# Mutating a nanobody against a NUMOD4 domain-containing protein

The target, a NUMOD4 domain-containing protein from Phocaeicola dorei: MAILSGSISKEIEIWKDIVGYEGLYQISNLGRVKSLKRYVPHFKGGLKVVPERIKTIFYQKDGRPRVELSKGNLNRKFLVYRLVAQAFIPNPNNYPCINHKDENPTNNSIENLEWCTHKYNMNYGTRTHRTAIAKYKPVGMYHPTLNVLMRVFDSIKETSSYFSVTESIVSKSLRSKSKTVKGYKLKFI

The starting nanobody, numbered sequentially along its chain: QVQLVESGGGLVQAGDSLRLSCAASGRTDSIIATAWFRQAPGKEREFVAAIIYIGGVTYYADSVRGRFTISKDNAKNTVNLRMNSLKSEDTAIYYCAAFDLSLVDEYKEYGEFHYWGQGTQVTVSS

The predicted pose of the binder on its target:
Amino acid sequence: MAILSGSISKEIEIWKDIVGYEGLYQISNLGRVKSLKRYVPHFKGGLKVVPERIKTIFYQKDGRPRVELSKGNLNRKFLVYRLVAQAFIPNPNNYPCINHKDENPTNNSIENLEWCTHKYNMNYGTRTHRTAIAKYKPVGMYHPTLNVLMRVFDSIKETSSYFSVTESIVSKSLRSKSKTVKGYKLKFI
Amino acid sequence: QVQLVESGGGLVQAGDSLRLSCAASGRTDSIIATAWFRQAPGKEREFVAAIIYIGGVTYYADSVRGRFTISKDNAKNTVNLRMNSLKSEDTAIYYCAAFDLSLVDEYKEYGEFHYWGQGTQVTVSS
């Protein structure tokens, strides 16, 4: 596809310090992480230069892009899209999750990312086209007589694990107004 | 120019604590790191600890890791070395040294510390 000329105007890369790693690492609006030029002790008694470089992004079992950042003797792994959103996308409502608007988890540019609730993220895009029991919908656990919300689960799977029952038992309870699980009422939220 | 003055040395007993200070004066705007070195009689000068100002990253020689702490007090423009659990082998003259970014040859991968204090004696008796 010959659309690269349109992409060039959107490729201006802006870098910001990563909070907690100022002077050590920066994150770009295009989802790259760089290690800044720095000075470290040398065995001869002076300091050696460690040049600036782009950090390698790696993936674990969940397929999500990560980078490892070091400060002192501590190493920590961070989700790349979370670093992008924290640096470039305001979060005045303090939402916990990041949504990929094009549903492509490898596209971590700021135009593709938004802060959101867990519920919104689970129901976004093609996820809302699922039929039958919506096993990724949040499930509320309610007091059996007071009808007070006591706990929220992220899914049918989490709910079944909490109660040590099958997902089928949880699903039956959600379909039936009168059924409980271990004495509690369950509803989709 | 930059002048460095160490203070806080003295005679202490094994197991005691001591706090050294390195006060910097002059044109310090381009100093990016301070390190402590020590030299015992008849031995070569050795690295003790360093703090790199950007990022606040600290480094320690293995012989002092867990016992010594280096820190920077920006308000007083001092770098301090808190020495806990002192041993007789810590007896030495302690020097602070400063690394000046404005004196670095950008084409070299290594540079020596540029300014040195006169030293302060630490003696640990058993």

All structures and binding effects described here were computed rather than measured, and may be mistaken.

## Step 1: I54F + F99Y

Binder I54, in CDR2, lay against target G23, and binder F99, in CDR3, against target Y39 and L47. Checked computationally, the pair looked like a downgrade, and the starting design remained the template. Both new side chains kept the same partners, so the contacts did not explain the loss. Extra bulk at 54 or a partly buried hydroxyl at 99 might have been responsible.

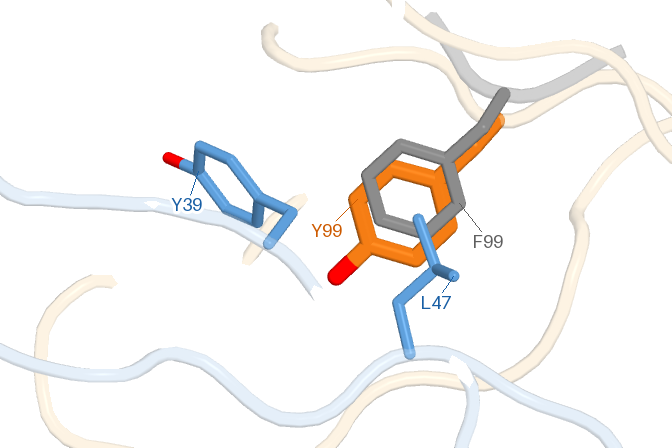
F99Y beside target Y39 and L47, with the old side chain gray, the new one orange and target residues blue. Throughout, dashed lines are the polar contacts of just the one model drawn; a bond that most other predictions lack is treated as absent in the text.

## Step 2: K108E

Binder K108, in CDR3, only grazed target V49. With the charge reversed, the nanobody was predicted to bind about as tightly as the template, which was kept. E108 remained just as peripheral, although binder Y110 gained contact with target L47. Charge here apparently mattered little.

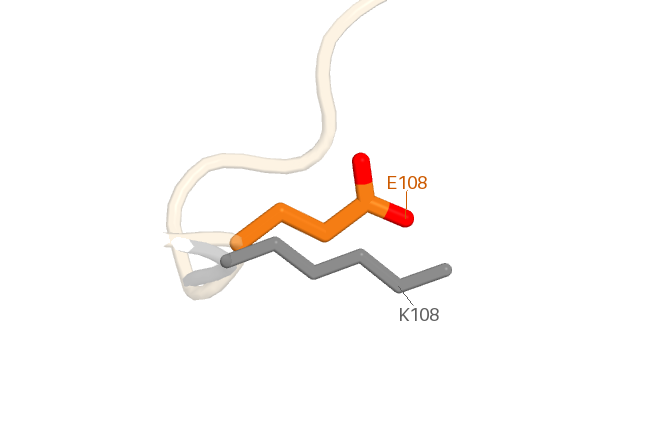
K108E, with no target residue near enough to draw.

## Step 3: G111I

Binder G111, in CDR3, formed a backbone-to-backbone hydrogen bond with target L47. The G111I variant was expected to match the template and was not adopted. That bond survived, and binder E106 gained a salt bridge to target K37, a hydrogen bond to Y39 and contact with V49. However, binder E109 and Y110 lost hydrogen bonds to the backbones of target V49 and G46, respectively, perhaps cancelling the gains.

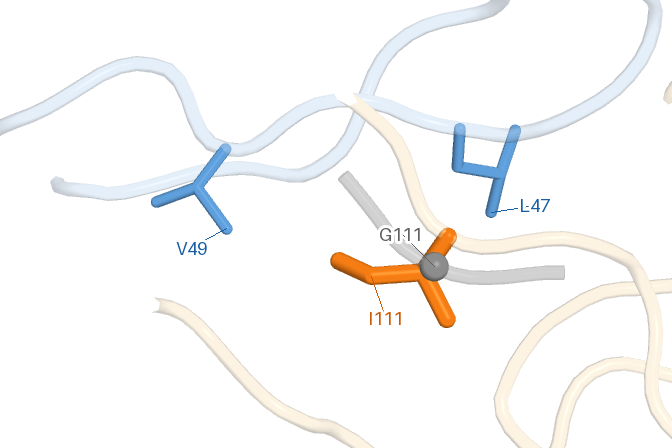
G111I with target L47 and V49.

## Step 4: E109S

The backbone of binder E109, in CDR3, was hydrogen-bonded to that of target V49. In the model, serine made no appreciable difference to binding, so the template stood. S109 kept the bond, and binder Y110 again picked up target L47. A main-chain interaction probably demanded little of the side chain.

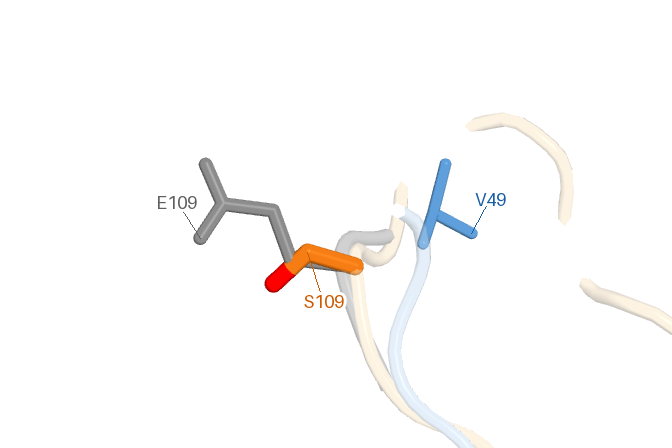
E109S with target V49.

## Step 5: I54Y + Y59G

In CDR2, binder I54 touched target G23, while binder Y59 covered target V40 and P41. The double mutant was predicted to bind far more loosely than the template and was discarded. No reliable bound arrangement emerged. Glycine removed an entire ring from a nonpolar patch, a plausible cause, but the tyrosine at 54 could also have contributed.

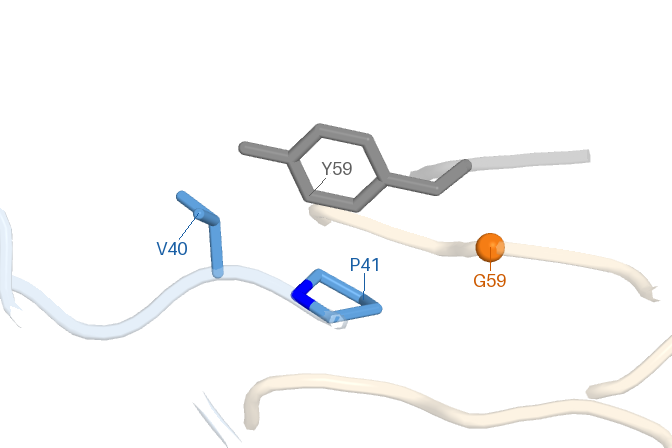
Y59G with target V40 and P41.

## Step 6: I32V

Binder I32, in CDR1, rested against target Y39. The I32V variant was expected to bind much less tightly and was dropped. The complex could no longer be modelled with confidence. Valine is just one carbon smaller, which suggested that isoleucine's full reach was needed to meet the tyrosine ring or support the neighboring loops.

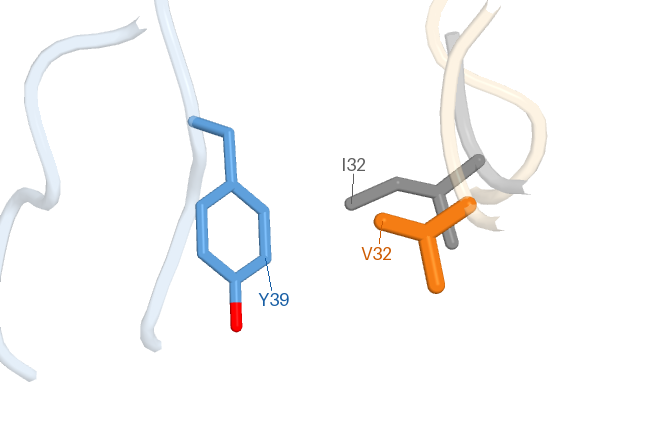
I32V with target Y39.

## Step 7: I54Y + F113V

Binder I54 contacted target G23, and binder F113, in CDR3, lay across target G45, G46 and L47. Computation marked the pair as a severe downgrade, leaving the template unchanged. The binding geometry became uncertain. Glycines expose backbone that a flat ring can cover better than valine can, although the effect of F113V could not be separated from that of I54Y.

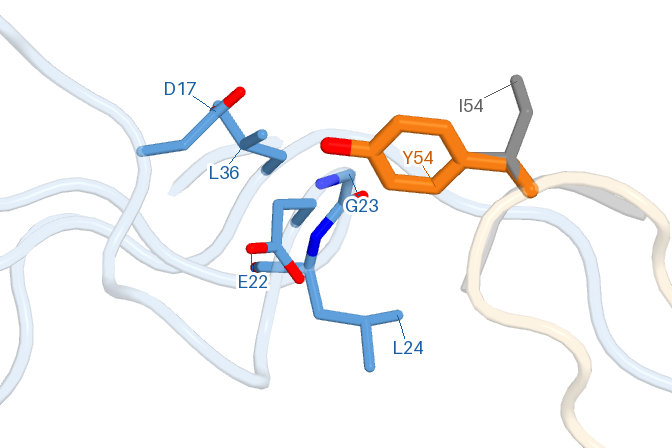
I54Y, overlaid on the template's pose, with target D17, E22, G23, L24 and L36.

## Step 8: F99Q

Binder F99 touched both Y39 and L47 of the target. With glutamine there, predicted binding was far weaker than the template's, and the mutation was rejected. No dependable pose was found. A flexible polar amide was probably a poor substitute for a phenyl ring between aromatic and aliphatic partners.

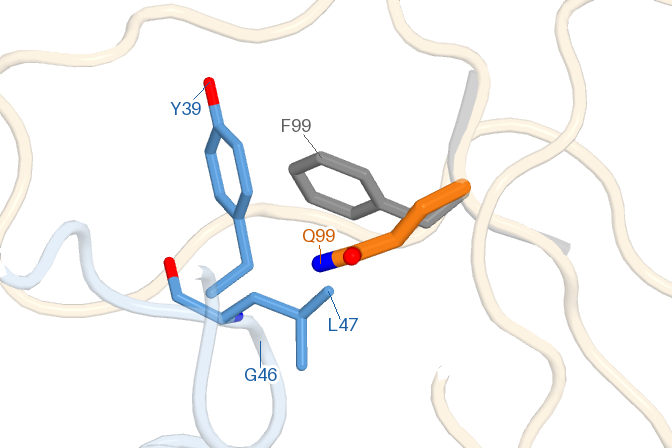
F99Q, overlaid on the template's pose, with target Y39, G46 and L47.

## Step 9: T58H

Binder T58, in CDR2, had no consistent contact with the target. The T58H variant was expected to bind more tightly and became the template. H58 merely brushed target G72, too little to explain the gain. An indirect effect on the shape of CDR2 was possible.

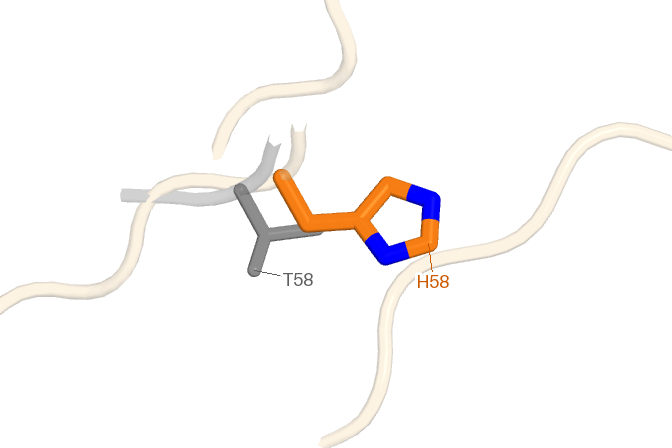
T58H, with no target residue within drawing range.

## Step 10: Y59W

Binder Y59, now next to H58, sat on target V40 and P41. In the model, tryptophan looked like a downgrade and was not retained. W59 kept both partners, but binder framework residue F47 lost target P41, and binder V57 lost target L24. The larger ring may have displaced its neighbors without finding new surface of its own.

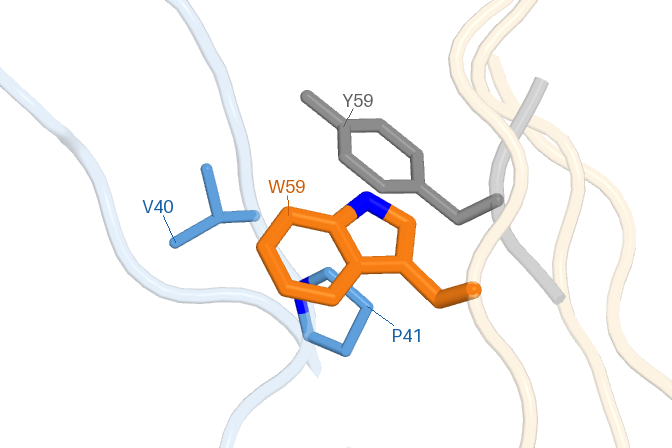
Y59W with target V40 and P41.

## Step 11: Y59L

The ring of binder Y59 again provided the contact with target V40 and P41. The leucine version was computed to be a far looser binder than the template and was set aside. Its placement on the target was unresolved. Hydrophobicity alone seemed insufficient, perhaps because proline packs especially well against an aromatic face.

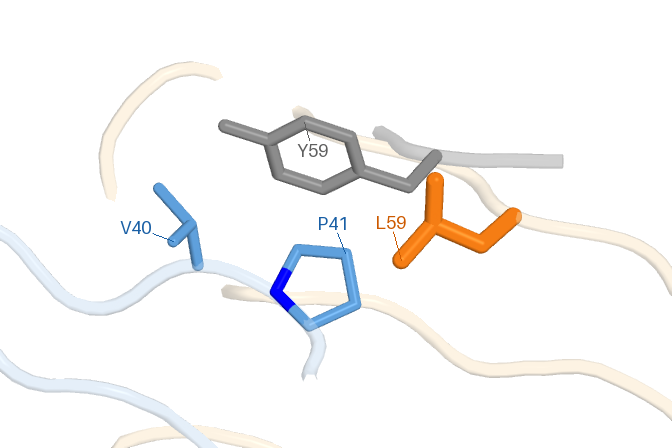
Y59L with target V40 and P41.

## Step 12: G56L + G111T

Binder G56, in CDR2, made no lasting target contact, and binder G111 was backbone-bonded to target L47. The variant was expected to bind more tightly, and both mutations entered the template. L56 lightly touched target K71, and T111 preserved the backbone bond.

Elsewhere, binder Y59 reached target G72, binder V104 met target Y39, and binder E106 formed a salt bridge with target K37. Binder F47 left target P41, while binder E109 and Y110 lost hydrogen bonds to the backbones of target V49 and K44, respectively. Replacing flexible glycines may have settled the loops differently, but neither mutation could be credited alone.

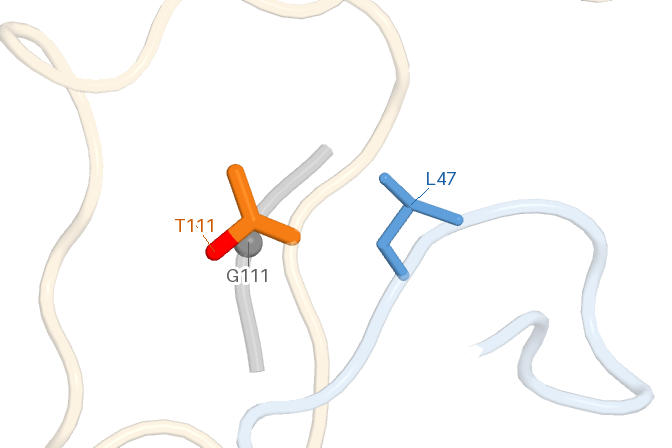
G111T with target L47.

## Step 13: L56G + Y110E

Binder L56 skimmed target K71, while binder Y110, in CDR3, contacted target H42, K44, G46 and K48. Evaluated computationally, the pair weakened binding and was not kept. G56 had no stable partner. E110 retained H42 and G46, hydrogen-bonding to the latter's backbone, but lost both lysines despite its complementary charge. Binder E106 also lost its hydrogen bond to target Y39 and its contact with V49. The ring may have served better than a carboxylate, though the reversion at 56 clouded the comparison.

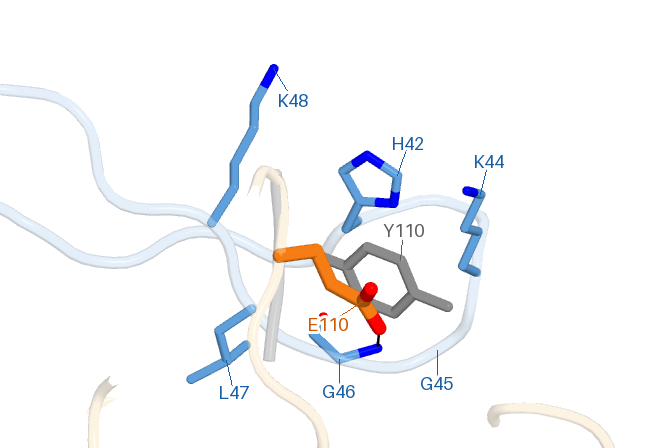
Y110E with target H42, K44, G45, G46, L47 and K48.

## Step 14: F113L

Binder F113 spanned target G45, G46 and L47. With leucine, the nanobody was predicted to bind far more loosely, so the template was retained. L113 reached only G46, and binder V104 lost target Y39. This single mutation supported the idea that the glycine-rich stretch needed a broad, flat side chain.

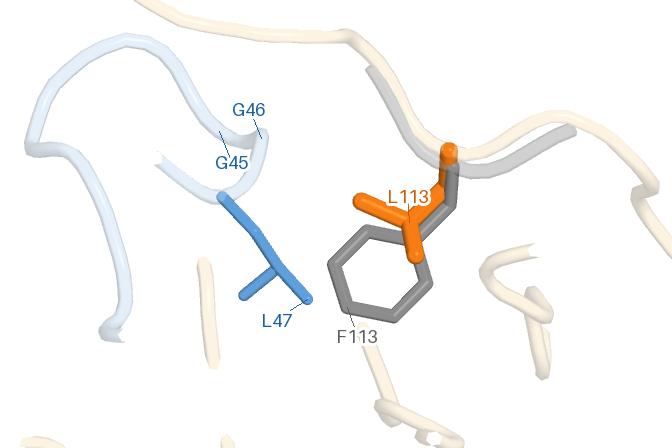
F113L with target G45, G46 and L47.

## Step 15: E106D

Binder E106, in CDR3, formed a salt bridge with target K37, hydrogen-bonded to Y39 and touched V49. The E106D variant was expected to bind about equally well and did not replace the template. The shorter D106 held none of these contacts, and binder E109 let go of target H42. In exchange, hydrogen bonds appeared from binder G55 to target K71, binder E109 to target V49 and binder Y110 to target K44, each involving backbone. These may have compensated, making the salt bridge dispensable.

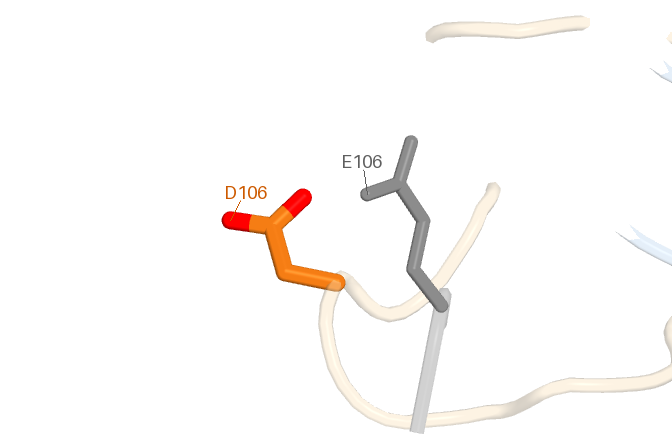
E106D, with the template overlaid on the variant's pose and no target residue close enough to draw.

## Step 16: I52Y + F113K

Binder I52, in CDR2, and binder F113 both pressed on target L47, with F113 also covering G45 and G46. The calculation indicated a major downgrade, and the template stayed. No convincing complex was obtained. Lysine put a charge where even leucine had fared badly, and tyrosine may have crowded L47, but their separate effects were unknown.

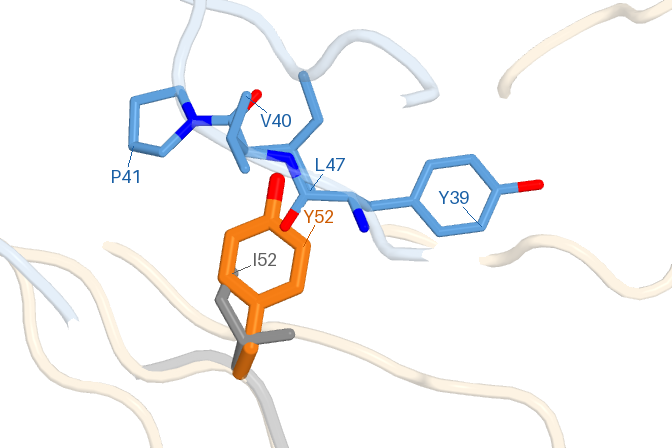
I52Y, overlaid on the template's pose, with target Y39, V40, P41 and L47.

## Step 17: Y59W

In the template carrying L56 and T111, binder Y59 touched target G72 as well as V40 and P41. Here the tryptophan variant was predicted to be the tighter binder and was adopted. W59 kept those partners and added target N73. The same mutation had lowered predicted binding in step 10, so the intervening G56L + G111T had presumably positioned the larger ring where it could reach more surface.

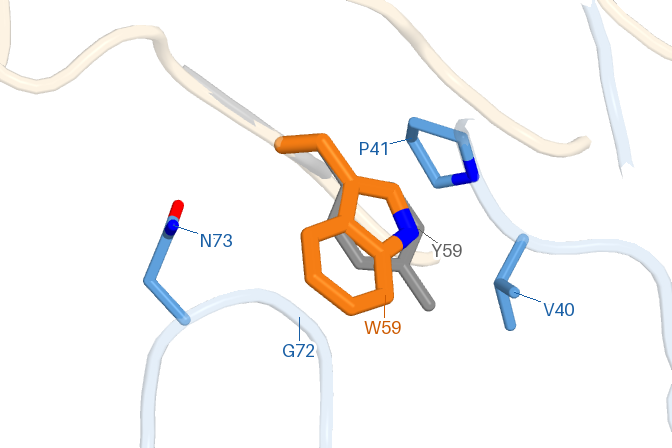
Y59W with target V40, P41, G72 and N73.

## The resulting design

The best design carried G56L + T58H + Y59W + G111T. It had a confidently modelled interface and was predicted to bind far better than the starting nanobody.

Its sequence: QVQLVESGGGLVQAGDSLRLSCAASGRTDSIIATAWFRQAPGKEREFVAAIIYIGLVHWYADSVRGRFTISKDNAKNTVNLRMNSLKSEDTAIYYCAAFDLSLVDEYKEYTEFHYWGQGTQVTVSS

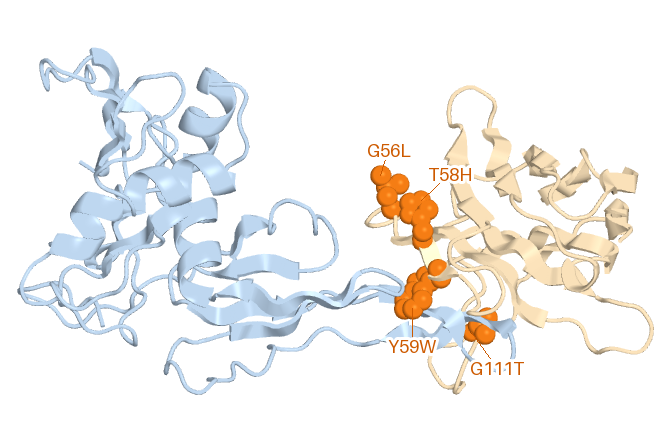
The whole final complex, with the target pale blue, the binder pale orange and side chains differing from the start as orange spheres.

## What the target wants from a binder

The predictions favored close nonpolar packing along the target's stretch from Y39 to L47. That meant binder I32 at full length against target Y39, F99 between target Y39 and L47, and F113 flat across target G45 to L47. Binder position 59 needed an aromatic ring on target V40 and P41, with tryptophan preferred only in the later template, where it also reached G72 and N73. H58 and the L56 and T111 pair were favored for less clear reasons. Keeping binder I52, I54 and Y110 looked prudent, although they were changed only in pairs.

Binder positions 106, 108 and 109 tolerated the substitutions tried, and the backbone bond from 111 to target L47 survived different side chains. The predictions argued against shortening I32, making 99 polar, or exchanging the rings at 59 and 113 for aliphatic groups.